# Designing a minibinder against Xenopus up regulated post tail amputation-1 protein

A tyrosine sits on a strand of the up regulated post tail amputation-1 protein from Xenopus laevis, with an aspartate-rich loop to one side and a short helix to the other. A 66-residue minibinder is modelled against this surface. Every structure and binding effect described here is computed, not measured.

Target sequence: MGISWASCVKNAENMEGRPPNYNSWQPGSSYTATIQNKAGDYLTSYIDDDDDDADVMFVPFAAKDPGVCDYTITEYNNTNDSPLSVAITFRVKEKTYRLCSNMKRDKKKIRQLCVKKRDLPPDKIHGTHCSFLFYMKNLSEDLYELQCADGLEQYLSYRKQKHAILKTVAVIHLDETCHMTISRN

Starting binder sequence: NKRYRRLRKAAFRLARNVLDGKEEGVTVEEVYRTHLEIFRNDSPELGEQFERDFAEFMEEYRREKR

Modelled complex:
């Protein structure tokens, strides 16, 4: 006995004037954390004083300074039953930057993880997608997958050169490179 | 290459902190090897450039401390 397909479809259509999977995100609590991949390397952002972009890498302890590896995780409460959504930000001097998907298409299919200066204060967000929110899906105790809410099925991961990327993954191909240990301070 | 210059700057700052005794748990050799690997994976040319730039950095550091 299982949940019928018709039951799932009915729930998707029960709200007049709303598309299925509509989100209403409100900012909530925040905390600081580190994010490590399976190898124990730290997600670290490198940015120069004059830049409004960054290089984001997974680096071992020896190479993390002077990059920023202490991120602010801001929880966003959602009116639907989706997983917890978070914004991932960091500060350099008086400027705040957020991790996001790159919505611009380039020659490659892999979307790059990017960093953008925060243009607006946190506020209520509505819609089916958001390029700077991540669904924080718990796998066990402190182990998570971070899926960008950009509607492209992209997960925080990394490449051979330790570059942090967003990896488009069919469910069958999701692997350990998408598994993150998030350690709250 | 902007990425090279940014990451090289980070590497040199970390190496200086280790040499000055401000950073523990890592050696200058480990900092060098870690970043050399990163640049070599980008291209052989950037790896070679980092070898030269790091040697110059170390020579300048030693002169500064005499």
């Amino acid at each position: 006995m299982g949940i019928s397909w018709a039951s799932c479809v009915k729930n998707a259509e029960n709200m007049e004037g709303r598309p299925p999977n509509y989100n209403s995100w409100q900012p909530g609590s925040s905390y600081t954390a580190t994010i490590q991949n399976k190898a124990g390397d730290y997600l670290t952002s490198y940015i120069d004083d004059d830049d409004d972009d960054a290089d984001v890498m997974f680096v071992p302890f020896a190479a993390k300074d002077p990059g920023v590896c202490d991120y602010t995780i801001t929880e966003y409460n959602n009116t639907n039953d989706s997983p917890l959504s978070v914004a991932i930000t960091f500060r350099v001097k008086e400027k705040t930057y957020r991790l996001c998907s790159n919505m611009k298409r380039d020659k490659k299919k892999i979307r790059q993880l990017c960093v953008k200066k925060r243009d607006l204060p946190p506020d209520k967000i509505h819609g089916t997608h958001c390029s700077f929110l991540f669904y924080m899906k718990n796998l066990s105790e402190d182990l998570y997958e971070l899926q960008c809410a950009d509607g492209l099925e992209q997960y925080l991961s990394y490449r051979k050169q330790k570059h942090a990327i967003l990896k488009t993954v069919a469910v069958i191909h999701l692997d350990e490179t998408c598994h993150m240990t998030i350690s709250r301070n | 290459n902007k990425r090279y210059r940014r990451l090289r700057k980070a590497a040199f700052r970390l190496a200086r902190n280790v040499l000055d005794g401000k950073e523990e748990g890592v050696t200058v050799e480990e900092v060098y090897r870690t970043h050399l690997e990163i640049f070599r994976n980008d291209s052989p040319e950037l790896g070679e450039q980092f070898e030269r730039d790091f040697a110059e950095f170390m020579e300048e550091y030693r002169r500064e401390k005499r």

The binder's first helix lies across the target's Tyr46 and offers basic side chains to Asp48, Asp51, Asp53 and Asp55. Its second helix meets the target's Met57, Pro60 and Ala63. Each variant is made from the best design so far and compared with it. Substitutions are always in the binder, and the residues they contact belong to the target.

## 1. A10G

Q: Ala10, in the first helix, packs against the target's Tyr46 and Pro66. What does A10G do?

A: The variant scores below the starting design and has no reliable docked structure. Glycine removes the packing methyl group and tends to destabilize helices, and either effect could be responsible.

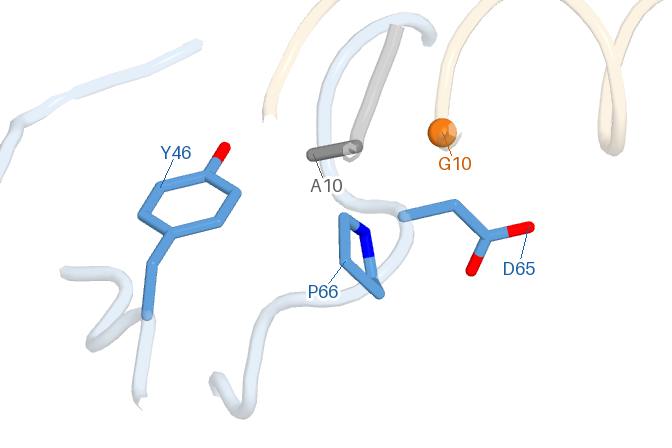
A10G near the target's Tyr46, Asp65 and Pro66, with the old side chain gray, the new one orange and target residues blue. Each close-up shows one of several predicted models, with close polar atoms joined by dashes; the text goes by what most predictions agree on, which may be fewer bonds.

## 2. L14I/I38N

Q: Leu14, in the first helix, touches the target's Ala63, while Ile38, in the second, touches Met57. How does L14I/I38N fare?

A: It is predicted to bind more weakly, and its placement is uncertain. Isoleucine branches close to the backbone, and asparagine puts a polar group in a greasy contact. Either might hurt.

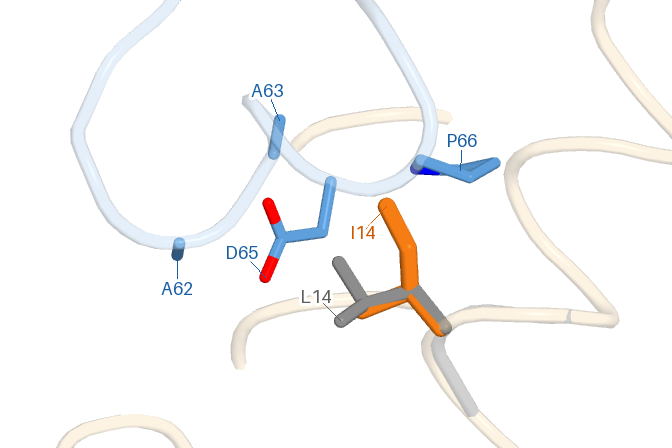
L14I, overlaid on the earlier pose, near the target's Ala62, Ala63, Asp65 and Pro66.

## 3. A10V/T34M

Q: Ala10 rests on the target's Tyr46 and Pro66, and Thr34, in the second helix, on Pro60 and Ala63. What follows from A10V/T34M?

A: The pair is predicted to be damaging, and no dependable complex emerges. Both side chains grow, so crowding is plausible at either position.

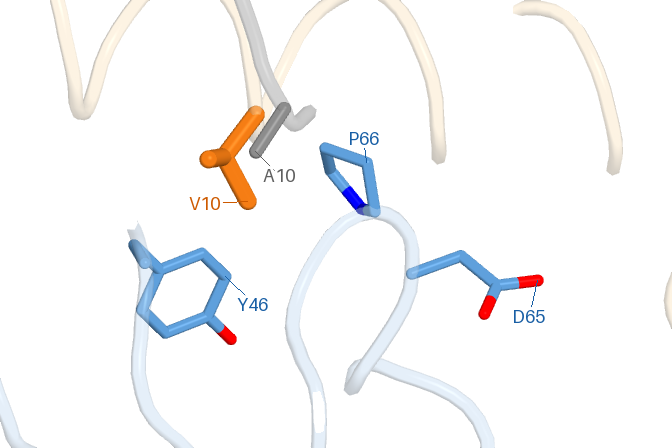
A10V near the target's Tyr46, Asp65 and Pro66.

## 4. R6T/R13L

Q: In the first helix, Arg6 forms salt bridges with the target's Asp48, Asp51, Asp53 and Asp55 and packs against Tyr46. Arg13 leans on Pro66. What about R6T/R13L?

A: The substitutions are predicted to be tolerated, with about the same score, but are not kept. The binder shifts: Thr6 hydrogen-bonds to Asp55 and packs against Tyr46 and Met57, while Leu13 still touches Pro66. The binder's Lys2 also pairs with Asp55, so new contacts may offset the lost salt bridges.

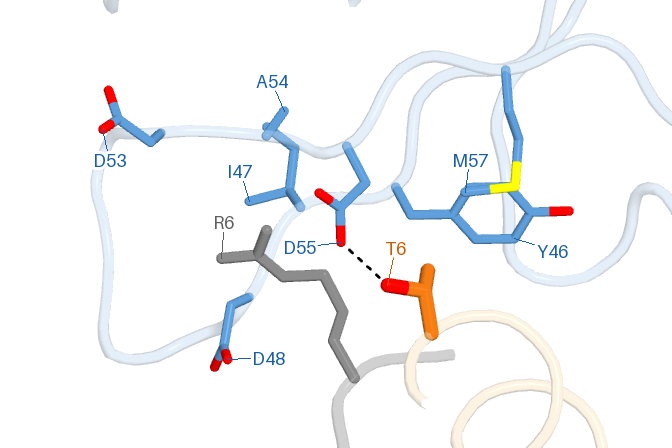
R6T near the target's Tyr46, Asp48, Asp53, Asp55 and Met57.

## 5. L14R

Q: Leu14 lies against Ala63 in the target's short helix. What happens with L14R?

A: The variant scores far above the starting design and becomes the best design so far. Arg14 hydrogen-bonds to the backbone of the target's Phe61, Ala62 and Lys64 and packs against Phe61, Ala62 and Pro66. The binder's Arg13 gains a salt bridge with Asp65. Carbonyl oxygens at the end of a helix welcome a positive hydrogen-bond donor, which probably explains the gain.

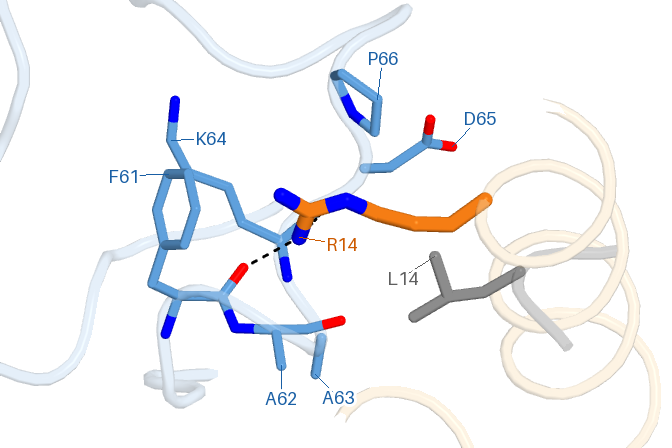
L14R beside the target's Phe61, Ala62, Ala63, Lys64, Asp65 and Pro66.

## 6. R14A

Q: Arg14 now bonds to the target's backbone at Phe61, Ala62 and Lys64. How does R14A compare?

A: Predicted binding diminishes. The binder shifts, and Ala14 only grazes Asp65 and Pro66. This single substitution supports the idea that arginine's reach and hydrogen bonds matter here.

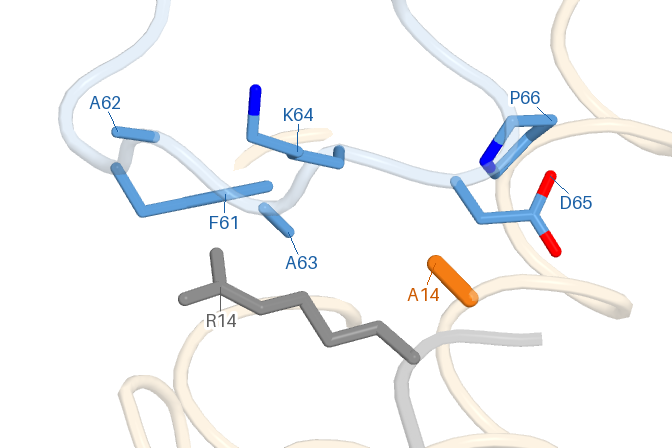
R14A beside the target's Phe61, Ala62, Lys64, Asp65 and Pro66.

## 7. L7F/N41F

Q: Leu7, in the first helix, packs against the target's Tyr46 and Met57. Asn41, in the second, has no lasting contact. What does L7F/N41F bring?

A: It scores below the best design so far. Phe7 keeps leucine's partners and adds Asp55, while Phe41 meets Lys160. The contacts do not explain the drop, but added packing is evidently no guarantee of a better prediction.

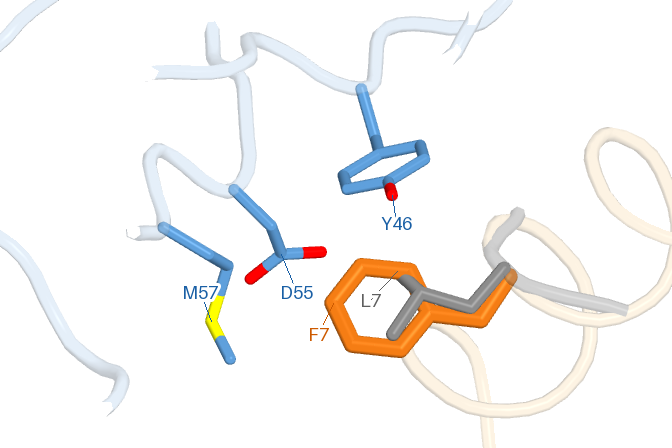
L7F near the target's Tyr46, Asp55 and Met57.

## 8. R14H/T34V

Q: Arg14 bonds to the end of the target's short helix, and Thr34 packs against Pro60, Ala62 and Ala63. Where does R14H/T34V land?

A: Weaker binding is predicted. Val34 preserves threonine's contacts, but His14 keeps a backbone hydrogen bond only to Ala62 and packs against Ala63. The shorter, mostly neutral histidine is the likelier cause, although neither substitution is tried alone.

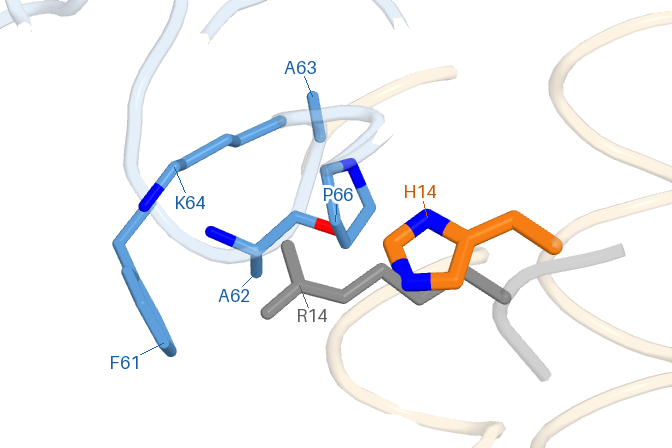
R14H beside the target's Phe61, Ala62, Ala63, Lys64 and Pro66.

## 9. R6M/V26Q

Q: Arg6 engages the target's aspartates, Tyr46 and the backbone of Asp53. Val26, in the loop between the binder's helices, touches Ala62. What does R6M/V26Q do?

A: It scores far below the best design so far, without a trustworthy binding mode. Methionine offers neither arginine's charge nor the hydroxyl that threonine supplied in the tolerated variant. Losing polar contact at position 6 may be costly, though the polar glutamine could also suit Ala62 poorly.

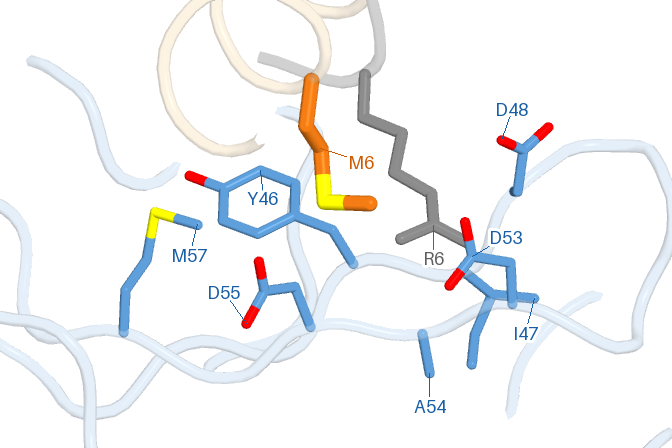
R6M near the target's Tyr46, Asp48, Asp53 and Asp55.

## 10. L7T/R14E

Q: Leu7 covers the target's Tyr46 and Met57, and Arg14 donates hydrogen bonds to its backbone. What is the effect of L7T/R14E?

A: The variant is predicted to bind much more weakly, and its position is unresolved. Glutamate would bring negative charge toward carbonyl oxygens and Asp65, a likely mismatch. The share due to threonine is unknown.

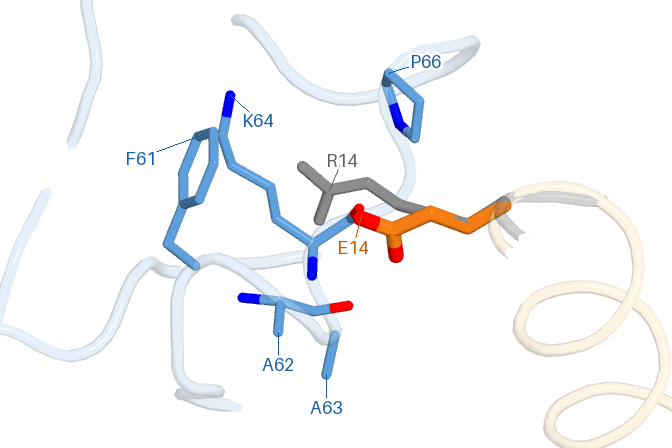
R14E, overlaid on the earlier pose, beside the target's Phe61, Ala62, Lys64 and Pro66.

## 11. E30Y

Q: Glu30, in the second helix, just brushes the target's Ala62. How does E30Y fare?

A: It is predicted to be severely damaging, leaving no credible docked arrangement. So light a contact does not explain so large a loss. The ring might crowd the target's helix, or the glutamate might support the binder's own fold.

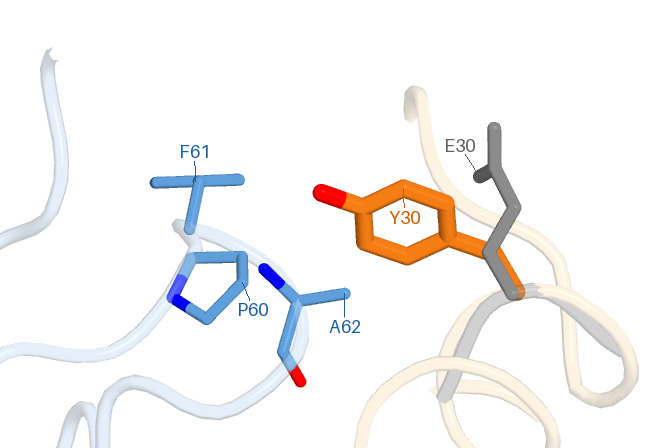
E30Y, overlaid on the earlier pose, near the target's Pro60, Phe61 and Ala62.

## 12. R6A/E23R

Q: Arg6 pairs with the target's aspartates, whereas Glu23, in the binder's loop, has no stable partner on the target. What comes of R6A/E23R?

A: Predicted binding falls sharply, and the complex cannot be modelled with confidence. Like methionine, alanine has no polar group for the aspartates. That is a plausible cause, but an effect of Arg23 cannot be excluded.

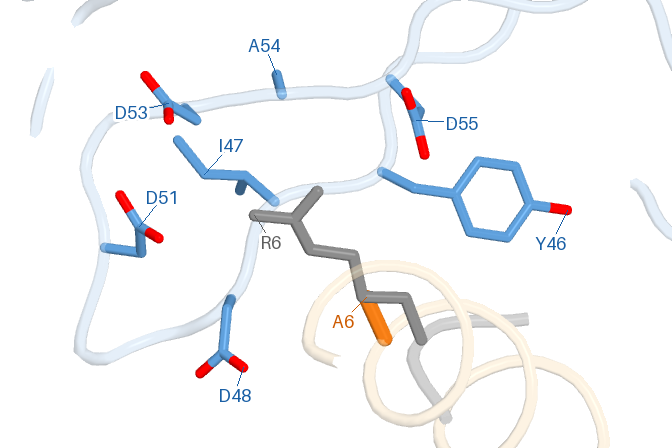
R6A near the target's Tyr46, Asp48, Asp51, Asp53 and Asp55.

## 13. A10F/R14D

Q: Ala10 now sits against the target's Tyr46 and Asp65, with Arg14 one turn away, bonded to the target's backbone. What about A10F/R14D?

A: The score is far below that of the best design so far, and the docking is unreliable. Phenylalanine may overfill alanine's space, while aspartate would face oxygen atoms with the same unsuitable charge as glutamate.

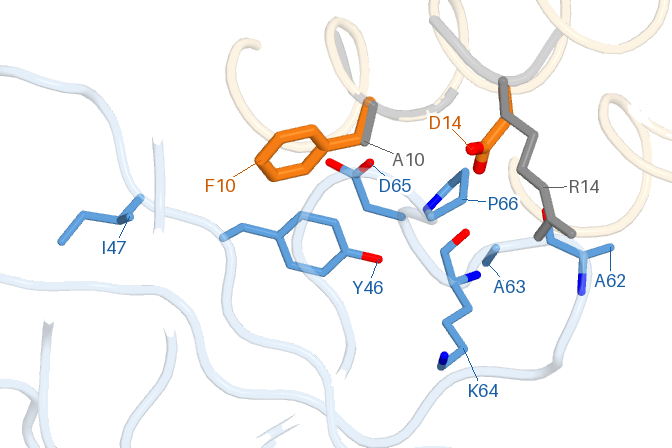
A10F and R14D, overlaid on the earlier pose, near the target's Tyr46, Ala62, Lys64, Asp65 and Pro66.

## 14. D42K

Q: Asp42, in the second helix, makes glancing contact with the target's Gln161. What does the charge reversal D42K do?

A: It is predicted to diminish binding. Lys42 only skims His163 and forms no salt bridge with the target. The contacts leave the loss unexplained, but extra positive charge does not help everywhere.

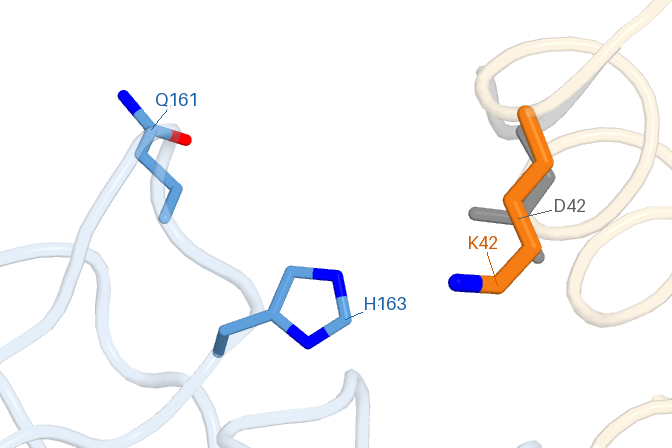
D42K near the target's Gln161 and His163.

## 15. L7G

Q: Leu7 packs against the target's Tyr46 and Met57. What happens when L7G removes its side chain?

A: The score is essentially unchanged, and the substitution is not kept. Gly7 scarcely reaches Tyr46. The binder's Lys9 gains salt bridges to Asp48 and Asp49, while Arg6 loses those to Asp48 and Asp53. Leucine's packing seems dispensable, which points toward the accompanying substitutions in the L7F and L7T variants, without proving their role.

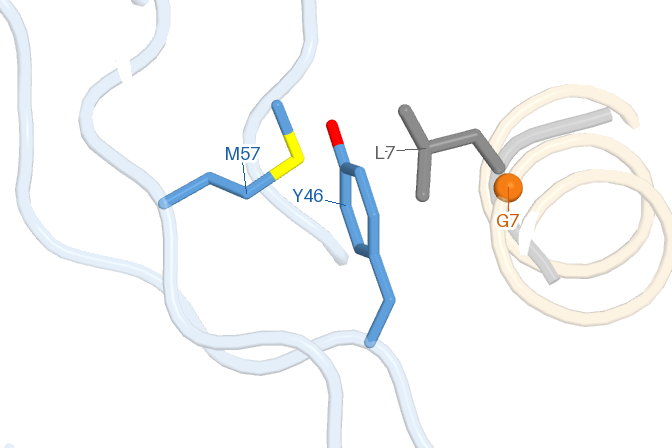
L7G near the target's Tyr46 and Met57.

## 16. E23A/H35Y

Q: Glu23 has no lasting contact with the target, and His35, in the second helix, packs against Ala63. How does E23A/H35Y compare?

A: The pair is predicted to boost binding and joins L14R in the best design so far. Tyr35 packs against the target's Tyr46 and Ala63, and hydrogen-bonds to Tyr46 and the Ala63 backbone. Ala23 makes no steady contact. Tyrosine's bridging of strand and helix is the likelier source of the gain, though removing a negative charge near an acidic target may also help.

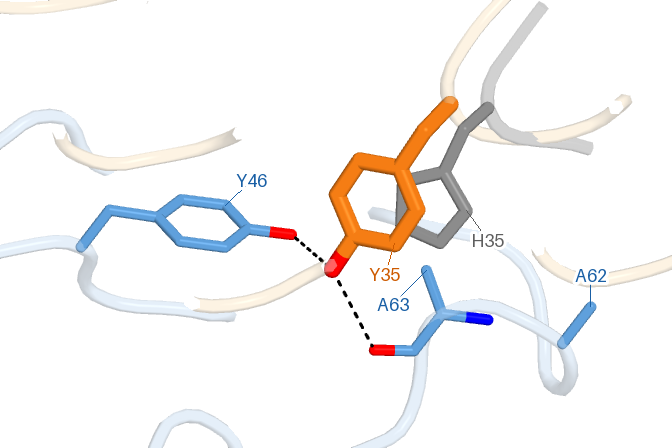
H35Y near the target's Tyr46, Ala62 and Ala63.

## 17. R5K

Q: Arg5, in the first helix, holds no persistent contact with the target. What does R5K change?

A: The variant scores about level with the best design so far and is not adopted. Lys5 finds no regular partner either, so conserving the charge outside the contact surface probably changes little.

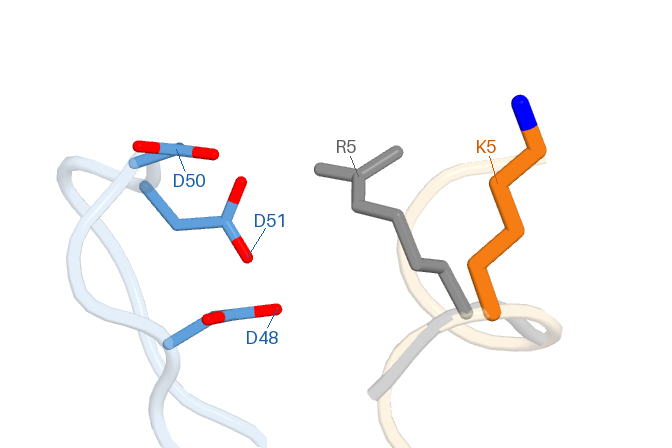
R5K near the target's Asp48, Asp50 and Asp51.

## 18. V31I/I38V

Q: In the second helix, Val31 lightly touches the target's Ala62, and Ile38 now only brushes Met57 and Val59. What follows from V31I/I38V?

A: The variant is predicted to bind more weakly. Ile31 still grazes Ala62, while Val38 reaches only Met57. These small differences do not clearly explain the result, and packing within the binder might be involved.

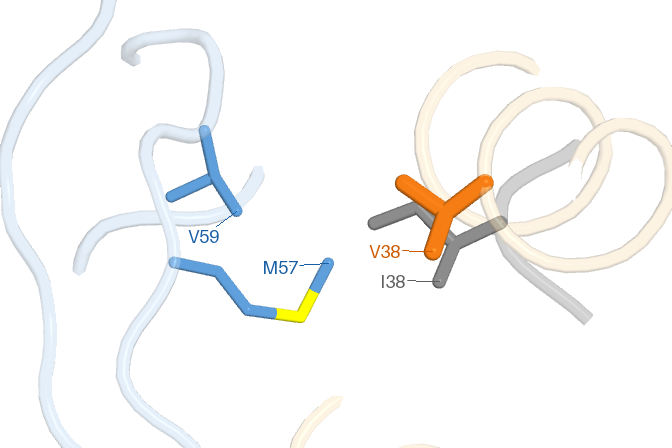
I38V near the target's Met57 and Val59.

## What the target wants

The overall best design is L14R/E23A/H35Y. It scores far above the starting design, and its interface is predicted with confidence.

Final binder sequence: NKRYRRLRKAAFRRARNVLDGKAEGVTVEEVYRTYLEIFRNDSPELGEQFERDFAEFMEEYRREKR

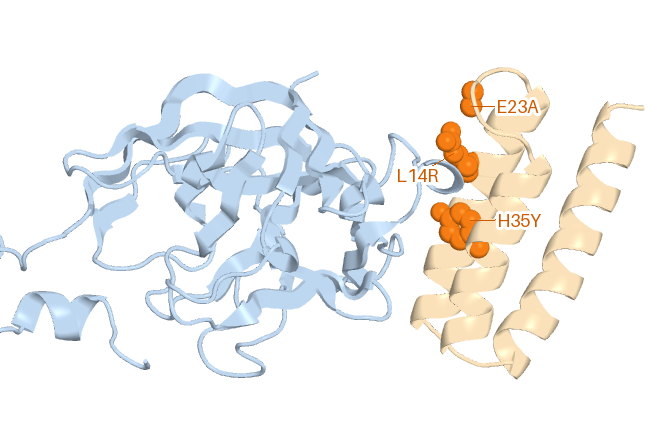
The final complex, with the target pale blue, the binder pale orange and side chains that differ from the start as orange spheres.

The predictions most clearly favor arginine at binder position 14, long and positive enough to bond to the target's backbone at Phe61, Ala62 and Lys64. They also favor a design with tyrosine at 35, linking the target's Tyr46 and Ala63, although it is tried only together with Ala23.

The binder's Arg3, Arg6, Lys9 and Arg13 supply salt bridges to the target's aspartates. Position 6 appears to need a polar group, with threonine tolerated in one shifted complex. Alanine suits position 10 against Tyr46, and Val26 and Thr34 provide compact packing around Ala62. Positions 5 and 7 show some latitude.

The predictions argue against glycine at 10, alanine at 14, tyrosine at 30 and lysine at 42, each tried alone. Paired substitutions also suggest avoiding acidic side chains at 14, larger ones at 10 and nonpolar ones at 6.